User: The target is a Caenorhabditis UPAR/Ly6 domain-containing protein: MHLQNSILLAVSLLPLAESLQCYGFSKYEYEGRVQDTGKSQIMCPGSYCMTISEEGSDFTVYNGTCPDPSASITNCENNGVGCQKEKISGVYVKVCCCNTELCNSSTFTPLHVFSFFISLILYY

The starting antibody Fv, numbered sequentially along each chain, is: VH: QVQLVQSGAEVKKPGSSVKVSCKASGGTFTYFASHWVRQAPGQGLEWIGRIDPKSGGTNYNQKFKGRATITADKSTSTAYMELSSLRSEDTAVYYCARRNTWTFGPFDYWGQGTLVTVSS VL: QIQLTQSPSSLSASVGDRVTITCSASSSGYGLYWYQQKPGKAPKAWIYYASSLASGVPSRFSGSGSGTDYTLTISSLQPEDFATYYCQQNNYYSSTFGGGTKVEIK

In silico complex, binder last:
């Protein structure tokens, strides 16, 4: 299927490739131990920044990086703005794409944390 | 703390196979893919492939596809890399490596390396 | 598949020199990592995401770049900095290393 806009393909032949300033970071937690690389600014190809959240039985990871077109869940050009969820090898993976400068913040309040607090409130 | 301990050095003849092991201790990283990287004497680093120990899924550098086989045994926290049809240019130090993250981080943890020498 | 080209393949420098190493990717955009390797040792992760220094890396090291072109700079070379430096990029399932740059004492 090739319903792609021909004008967009012609424009992509211009000498200046599209790029977007994004945050690069990795936050990892296992058994209360936290590693955090801090964040830096990176230039990503195309029009998107990305975050990856991973949750296993005894770890969580939150990464900021560029999209990776070699896998469907990390291909923001195909997926557009928004989030995709997948369970891979027993790990819950959430990939979110956004398309403005530095849009992939290193600060987040995961839905799991809110669900935990909401459950505690309702239980009481 | 993660430690990766590899099997000892090997001397092999051309045409044979070698199987290198990498035992992980520390437990916390059994969920992360095990990667294999080699370095010929005086040469650069070359990624061979990886395995996800939970699913057994593998991916290989195309250069080694058909010759390299990576496996894992979750019960012993041990990964293996087998290289067949050895040639003299396969003489190298073979490393196992792991990331601190599941996806895109650098390799934060390396084994001590296993020298494989292929000579007639 | 991404190809990484490092330049130069080797260089000779004196203590106190400013050293710049380049890494060019065949396509734009993945986070780029740098490693330091000393003879007989496994590589050490040195710079994350093109520019963030790993814990314990001296501030004389810096990384920069975006798109396809990245640099590692040592502002004033010290005796312990004589090593080989590798760039690396990862995608979801695979990894690619640059050819390495050996920094030797002059």
């Amino acid at each position: 299927m090739h319903l792609q806009n021909s004008i967009l393909l012609a424009v992509s032949l211009l000498p200046l490739a599209e790029s977007l300033q994004c945050y690069g970071f990795s936050k990892y937690e296992y058994e209360g131990r936290v590693q955090d690389t801090g964040k830096s600014q990176i230039m990503c190809p195309g029009s998107y920044c990305m975050t990856i959240s991973e949750e296993g039985s005894d770890f969580t990871v939150y990464n900021g990086t560029c999209p990776d077109p070699s896998a469907s869940i990390t291909n923001c050009e195909n997926n557009g703005v928004g989030c995709q969820k997948e369970k891979i090898s027993g790990v819950y993976v959430k990939v979110c794409c956004c398309n403005t400068e530095l849009c992939n913040s290193s600060t987040f309040t995961p839905l799991h944390v809110f669900s935990f607090f909401i459950s505690l409130i309702l239980y009481y | 703390q993660v430690q990766l301990v590899q099997s000892g050095a090997e001397v092999k003849k051309p045409g044979s196979s070698v199987k290198v092991s990498c035992k992980a201790s520390g437990g916390t990283f059994t969920y992360f893919a095990s990667h294999w990287v080699r370095q010929a004497p005086g040469q650069g680093l070359e990624w061979i492939g990886r395995i996800d120990p939970k699913s057994g899924g593998t991916n290989y550098n195309q250069k080694f596809k058909g010759r390299a086989t990576i496996t894992a045994d979750k019960s012993t926290s041990t990964a293996y890399m087998e290289l067949s049809s050895l040639r003299s240019e396969d003489t190298a130090v073979y490393y196992c490596a792991r990331r601190n993250t599941w996806t895109f981080g650098p390799f934060d943890y390396w084994g001590q390396g296993t020298l494989v020498t292929v000579s007639s | 598949q991404i190809q990484l080209t490092q330049s130069p393949s080797s260089l000779s420098a004196s203590v106190g020199d400013r050293v710049t190493i380049t890494c060019s990717a065949s396509s734009s955009g993945y986070g780029l990592y740098w490693y330091q390797q000393k003879p007989g040792k496994a590589p050490k992760a040195w710079i994350y995401y093109a520019s963030s220094l790993a814990s314990g890396v001296p501030s004389r090291f810096s990384g920069s770049g975006s798109g396809t072109d990245y640099t590692l700079t040592i502002s004033s070379l010290q005796p312990e900095d004589f090593a080989t430096y590798y760039c690396q990029q990862n995608n979801y399932y695979s990894s690619t290393f640059g050819g390495g740059t050996k920094v030797e004492i002059k």

Advisor: All structures and outcomes here are a structural model's predictions, unverified by measurement.

User: Is the design with heavy Thr28Trp, heavy Trp102Tyr and light Tyr30Met predicted to bind more strongly?

Advisor: No, it is predicted to be weaker. Neither it nor the start has a reliable placement on the target, so contacts cannot explain why. The start remains the working design.

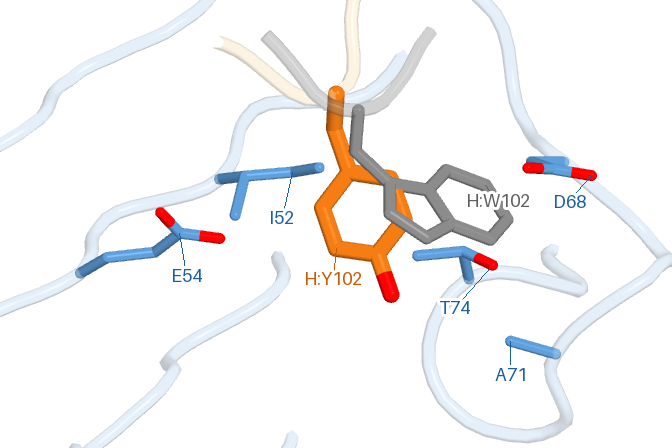
Heavy Trp102Tyr near target Ile52 and Glu54, with the old binder overlaid on the new pose, the old side chain gray, the new orange and target residues blue. These views use one predicted model apiece and draw its polar contacts as dashes; the discussion ignores those that don't recur across predictions.

User: Do heavy Phe104Pro, light Ser28Arg and light Tyr30Arg improve modelled binding?

Advisor: No, modelled binding gets worse. Two aromatic rings go and two positive charges arrive, but the placement stays too uncertain to show what matters.

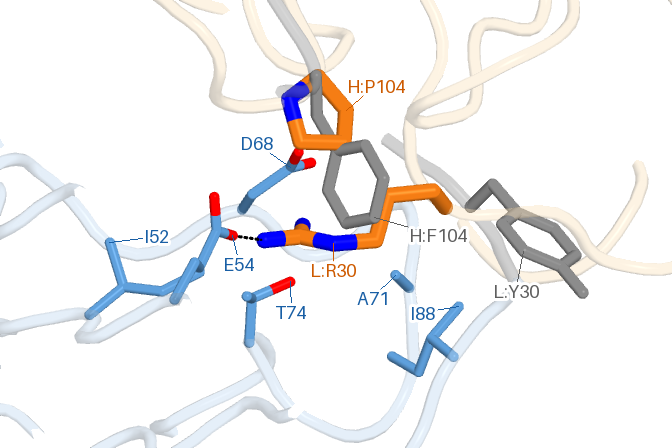
Light Tyr30Arg and heavy Phe104Pro with target Glu54 and Asp68, the old binder overlaid on the new pose.

User: Would I regret ordering heavy Trp102Val, light Tyr30Leu and light Asn91Leu?

Advisor: No, predicted binding improves, and this becomes the working design. A defined interface appears: heavy Val102, in CDR-H3, makes a backbone hydrogen bond to target Glu54 and nestles against Glu54, Ile88 and Val91. Light Leu30 only grazes target Pro67, and light Leu91 brushes target Asp68 and Ser70. Compact valine may fit where tryptophan cannot, though its effect is not isolated.

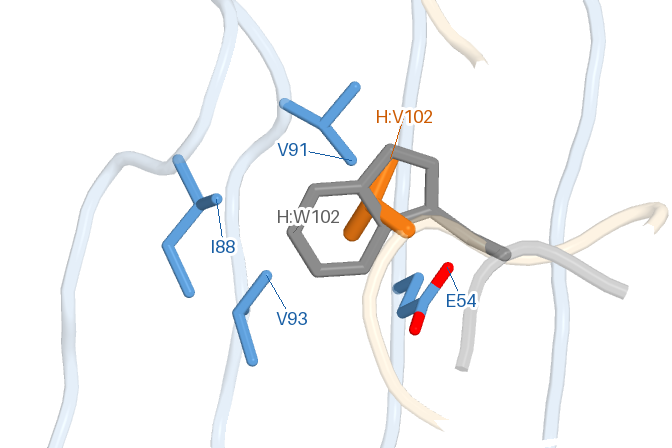
Heavy Trp102Val with target Glu54, Ile88 and Val91.

User: Is a stronger binder expected from heavy Val102Tyr with light Tyr49Lys?

Advisor: No, a far weaker one is expected, with no dependable placement. Tyrosine may crowd valine's site at target Ile88 and Val91, while lysine removes a CDR-L2 ring lying against target Gly24, Phe25, Ser26 and Thr65. Either could be responsible.

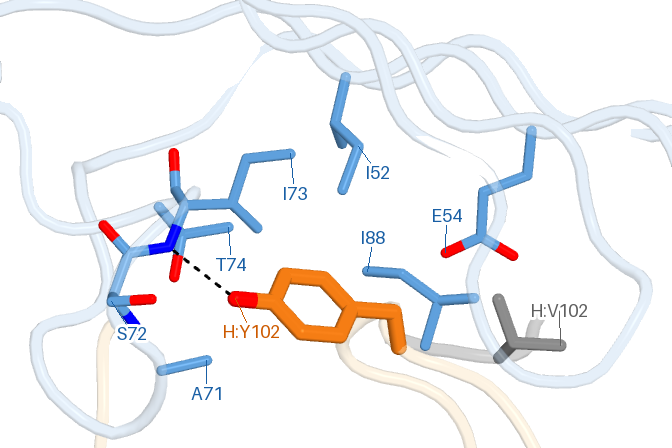
Heavy Val102Tyr with target Ile52, Glu54 and Ile88.

User: Do heavy Asp52Leu, Asn100Gln and Phe104Tyr make the binder stick better in the model?

Advisor: No, modelled binding is far worse, and the pose becomes uncertain. Beforehand, heavy Asp52 hydrogen-bonds to target Ser89, heavy Asn100 to target Gln35, and heavy Phe104 rests against target Ile52, Asp68 and Thr74. Losing a polar group, lengthening an amide or burying a hydroxyl could each upset that fit.

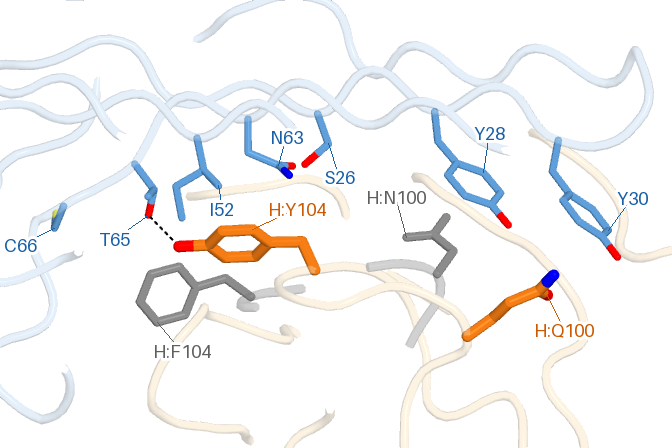
Heavy Phe104Tyr and Asn100Gln with target Tyr28, Tyr30 and Ile52.

User: Would I regret heavy Asp52Thr with heavy Val102Arg?

Advisor: Probably; predicted binding falls sharply, and no pose is trustworthy. Threonine may lose the bond to target Ser89, and long, charged arginine seems ill suited to hydrophobic target Ile88 and Val91, despite nearby Glu54.

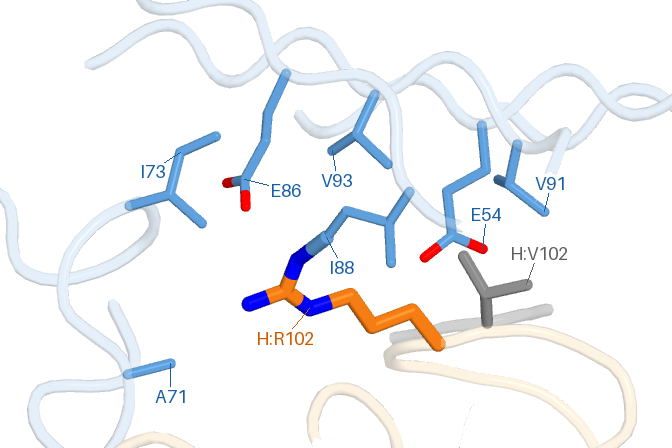
Heavy Val102Arg with target Glu54, Ile88 and Val91.

User: Is heavy Tyr31Asp with light Ser52Ile predicted to be stronger?

Advisor: No, it is predicted to be weaker, with its placement unresolved. Heavy Tyr31, in CDR-H1, hydrogen-bonds to target Ser57 and Asp58 and covers Phe59 and Val91; aspartate lacks the ring and may repel Asp58. Isoleucine also lacks the hydroxyl of light Ser52, which bonds to target Ser40.

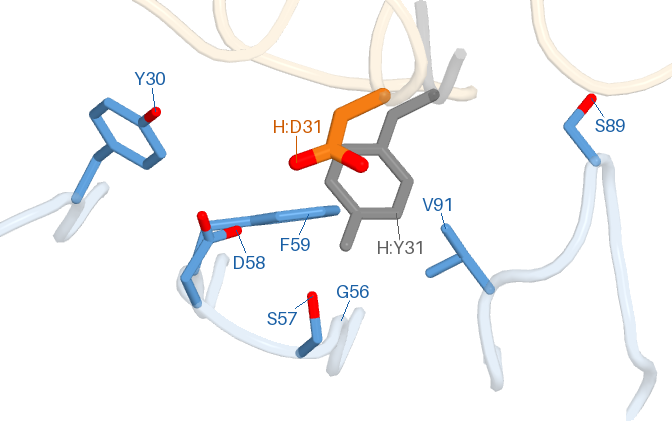
Heavy Tyr31Asp with target Ser57, Asp58 and Phe59.

User: Does light Ala50Arg alone improve computed binding?

Advisor: No, computed binding worsens. This CDR-L2 alanine has no persistent target contact, yet arginine leaves the pose uncertain. Lost contacts do not explain that; there may be no room for a large charged group.

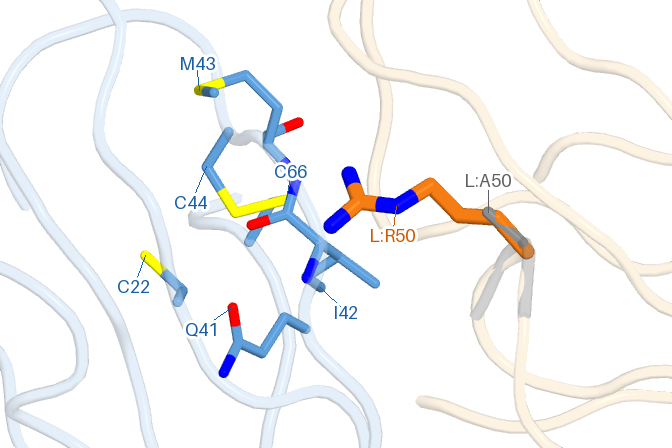
Light Ala50Arg overlaid on the earlier design's pose, with target Gln41, Ile42 and Met43.

User: Is heavy Asn100Ile a replacement I'd regret?

Advisor: No, predicted binding improves, and the working design takes it on. This CDR-H3 position gives up its hydrogen bond to target Gln35 but now touches target Tyr30 as well as Tyr28, suggesting that a hydrophobic side chain suits those rings. Elsewhere, heavy Thr28 trades target Tyr30 for a bond to Asp58, heavy Phe32 reaches target Tyr30, and heavy Asp108 bonds to target Tyr28, while heavy Lys54 leaves target Gly90.

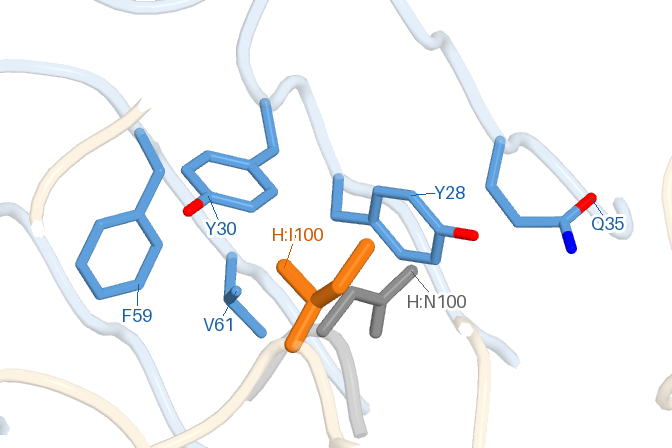
Heavy Asn100Ile with target Tyr28, Tyr30 and Gln35.

User: Is the light Ser55Lys design expected to be stronger?

Advisor: No, it is expected to bind about as well, so serine stays. The backbone hydrogen bond to target Gln35 survives, while another bond to Gln35 and one to the Asp36 backbone vanish, apparently at little cost.

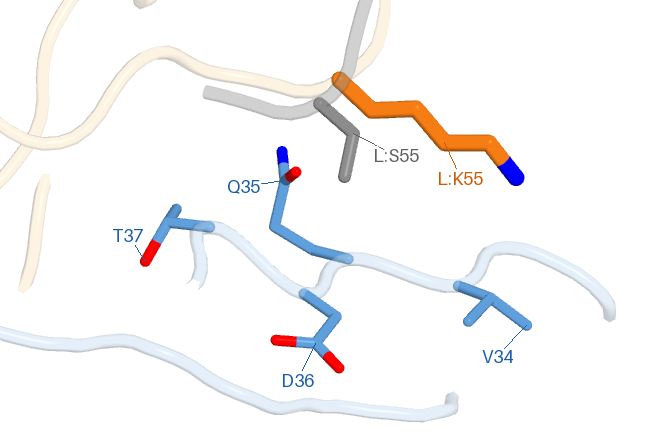
Light Ser55Lys with target Gln35 and Asp36.

User: Does light Leu91Asn help predicted binding?

Advisor: Yes, predicted binding improves, and the starting asparagine rejoins the working design. Leucine has no lasting contact by this stage, whereas asparagine, in CDR-L3, sits against target Ser70. A polar amide plausibly suits that polar neighbour better.

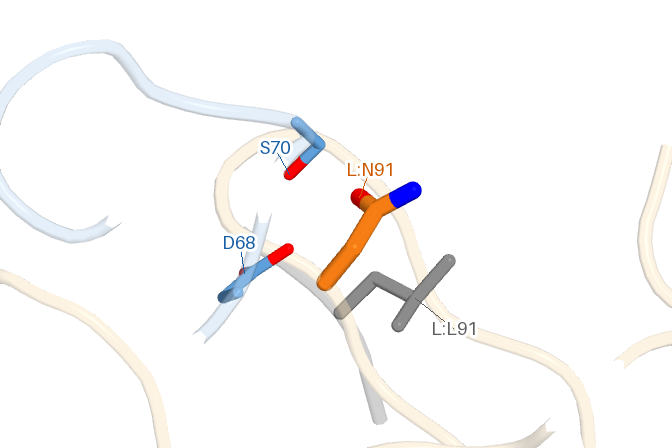
Light Leu91Asn with target Asp68 and Ser70.

User: Would I regret ordering light Gly29Val with light Leu30Tyr?

Advisor: No, modelled binding improves, and both CDR-L1 replacements carry forward. The restored tyrosine keeps leucine's contacts with target Pro45, Asp68 and Pro69 and adds Pro67; aromatic rings often stack well on prolines. Light Val29 only skims target Pro45, but the two contributions cannot be separated.

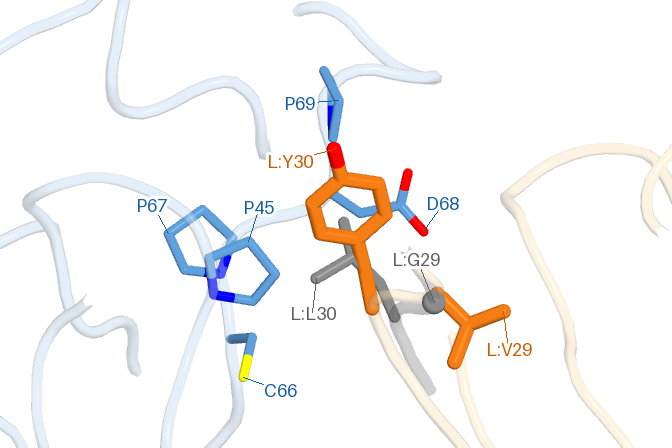
Light Leu30Tyr and Gly29Val with target Pro45, Pro67 and Pro69.

User: Are heavy Ser34Met, heavy Ile100Asn and light Tyr49Thr predicted to give a stronger binder?

Advisor: Yes, stronger in the model, and all three enter the working design. Heavy position 34 makes no stable target contact either way. Heavy Asn100 regains target Gln35 and loses Tyr30, while light Thr49 keeps only target Thr65 from tyrosine's broad footprint, dropping a bond to Asn63. Nearby, the heavy Gly27 backbone bonds to target Tyr30, and heavy Thr101 swaps a bond to target Glu54 for contact with Val61. These mixed changes do not clearly explain the gain.

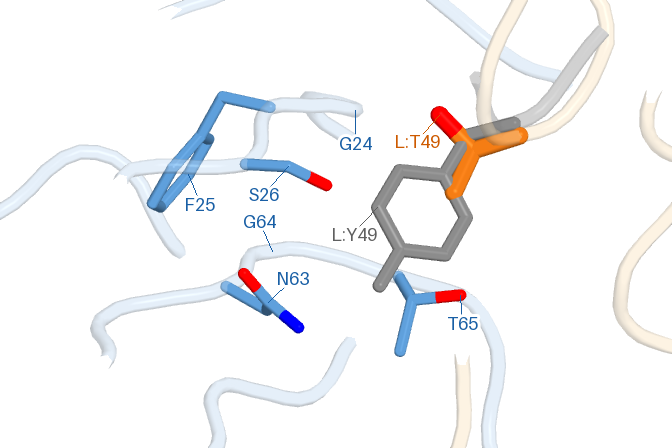
Light Tyr49Thr with target Phe25, Asn63 and Thr65.

User: Does light Tyr93Leu make it stick better in the model?

Advisor: No, modelled binding stays roughly level, so tyrosine remains. Its marginal contact with target Ser70 disappears, suggesting this CDR-L3 ring contributes little. Light Tyr30 also loses target Pro67, while heavy Thr103 gains target Ile52.

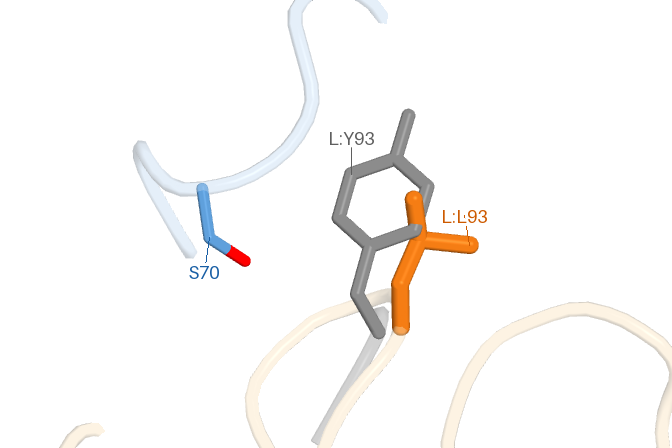
Light Tyr93Leu with target Ser70.

User: Would I regret light Ser51Ala?

Advisor: Not really; predicted binding is about unchanged, and the working design keeps serine. Serine hydrogen-bonds to target Ser40 and the Gln41 backbone. Alanine holds Ser40 through its own backbone, and heavy Thr103 picks up target Val93, which may compensate.

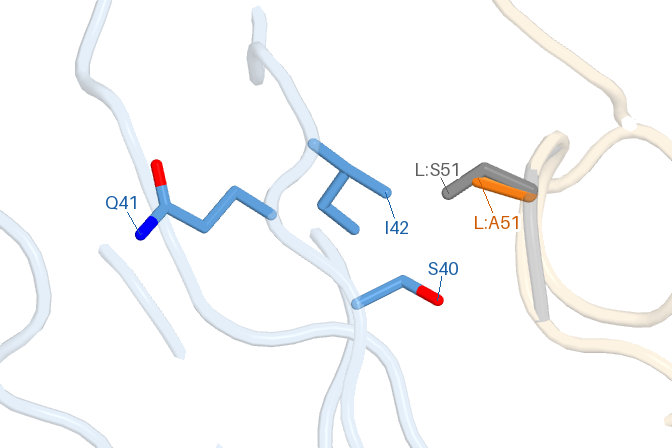
Light Ser51Ala with target Ser40 and Gln41.

User: Which design comes out best overall?

Advisor: The one differing from the start by heavy Ser34Met, heavy Trp102Val, light Gly29Val and light Tyr49Thr. It is predicted to bind far better, with a confidently modelled interface: VH: QVQLVQSGAEVKKPGSSVKVSCKASGGTFTYFAMHWVRQAPGQGLEWIGRIDPKSGGTNYNQKFKGRATITADKSTSTAYMELSSLRSEDTAVYYCARRNTVTFGPFDYWGQGTLVTVSS VL: QIQLTQSPSSLSASVGDRVTITCSASSSVYGLYWYQQKPGKAPKAWIYTASSLASGVPSRFSGSGSGTDYTLTISSLQPEDFATYYCQQNNYYSSTFGGGTKVEIK

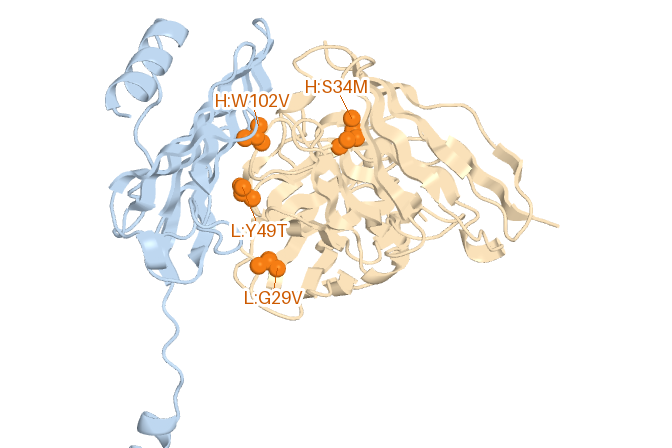
The whole final complex, target pale blue and binder pale orange, with side chains that differ from the start as orange spheres.

User: What does this target want from a binder?

Advisor: The predictions favor a compact hydrophobic residue at heavy 102 against target Ile88 and Val91, with its backbone and heavy Thr103 bonding to target Glu54. Aromatic rings carry other patches: heavy Tyr31 by target Ser57 and Phe59, heavy Phe104 by target Asp68 and Thr74, and light Tyr30 on the target's prolines. Small polar residues suit light 91, beside target Ser70, and probably light 52, beside target Ser40.

Heavy 100 is less settled: isoleucine wins as a lone replacement, yet the best design has asparagine. Light 49 accommodates tyrosine or threonine, and light 51, 55 and 93 tolerate the replacements tried.

The predictions disfavor arginine at light 50. They also argue against bulky residues at heavy 102, aspartate at heavy 31, lysine at light 49 and replacing heavy Asp52 or Phe104, though those warnings rest on combined replacements.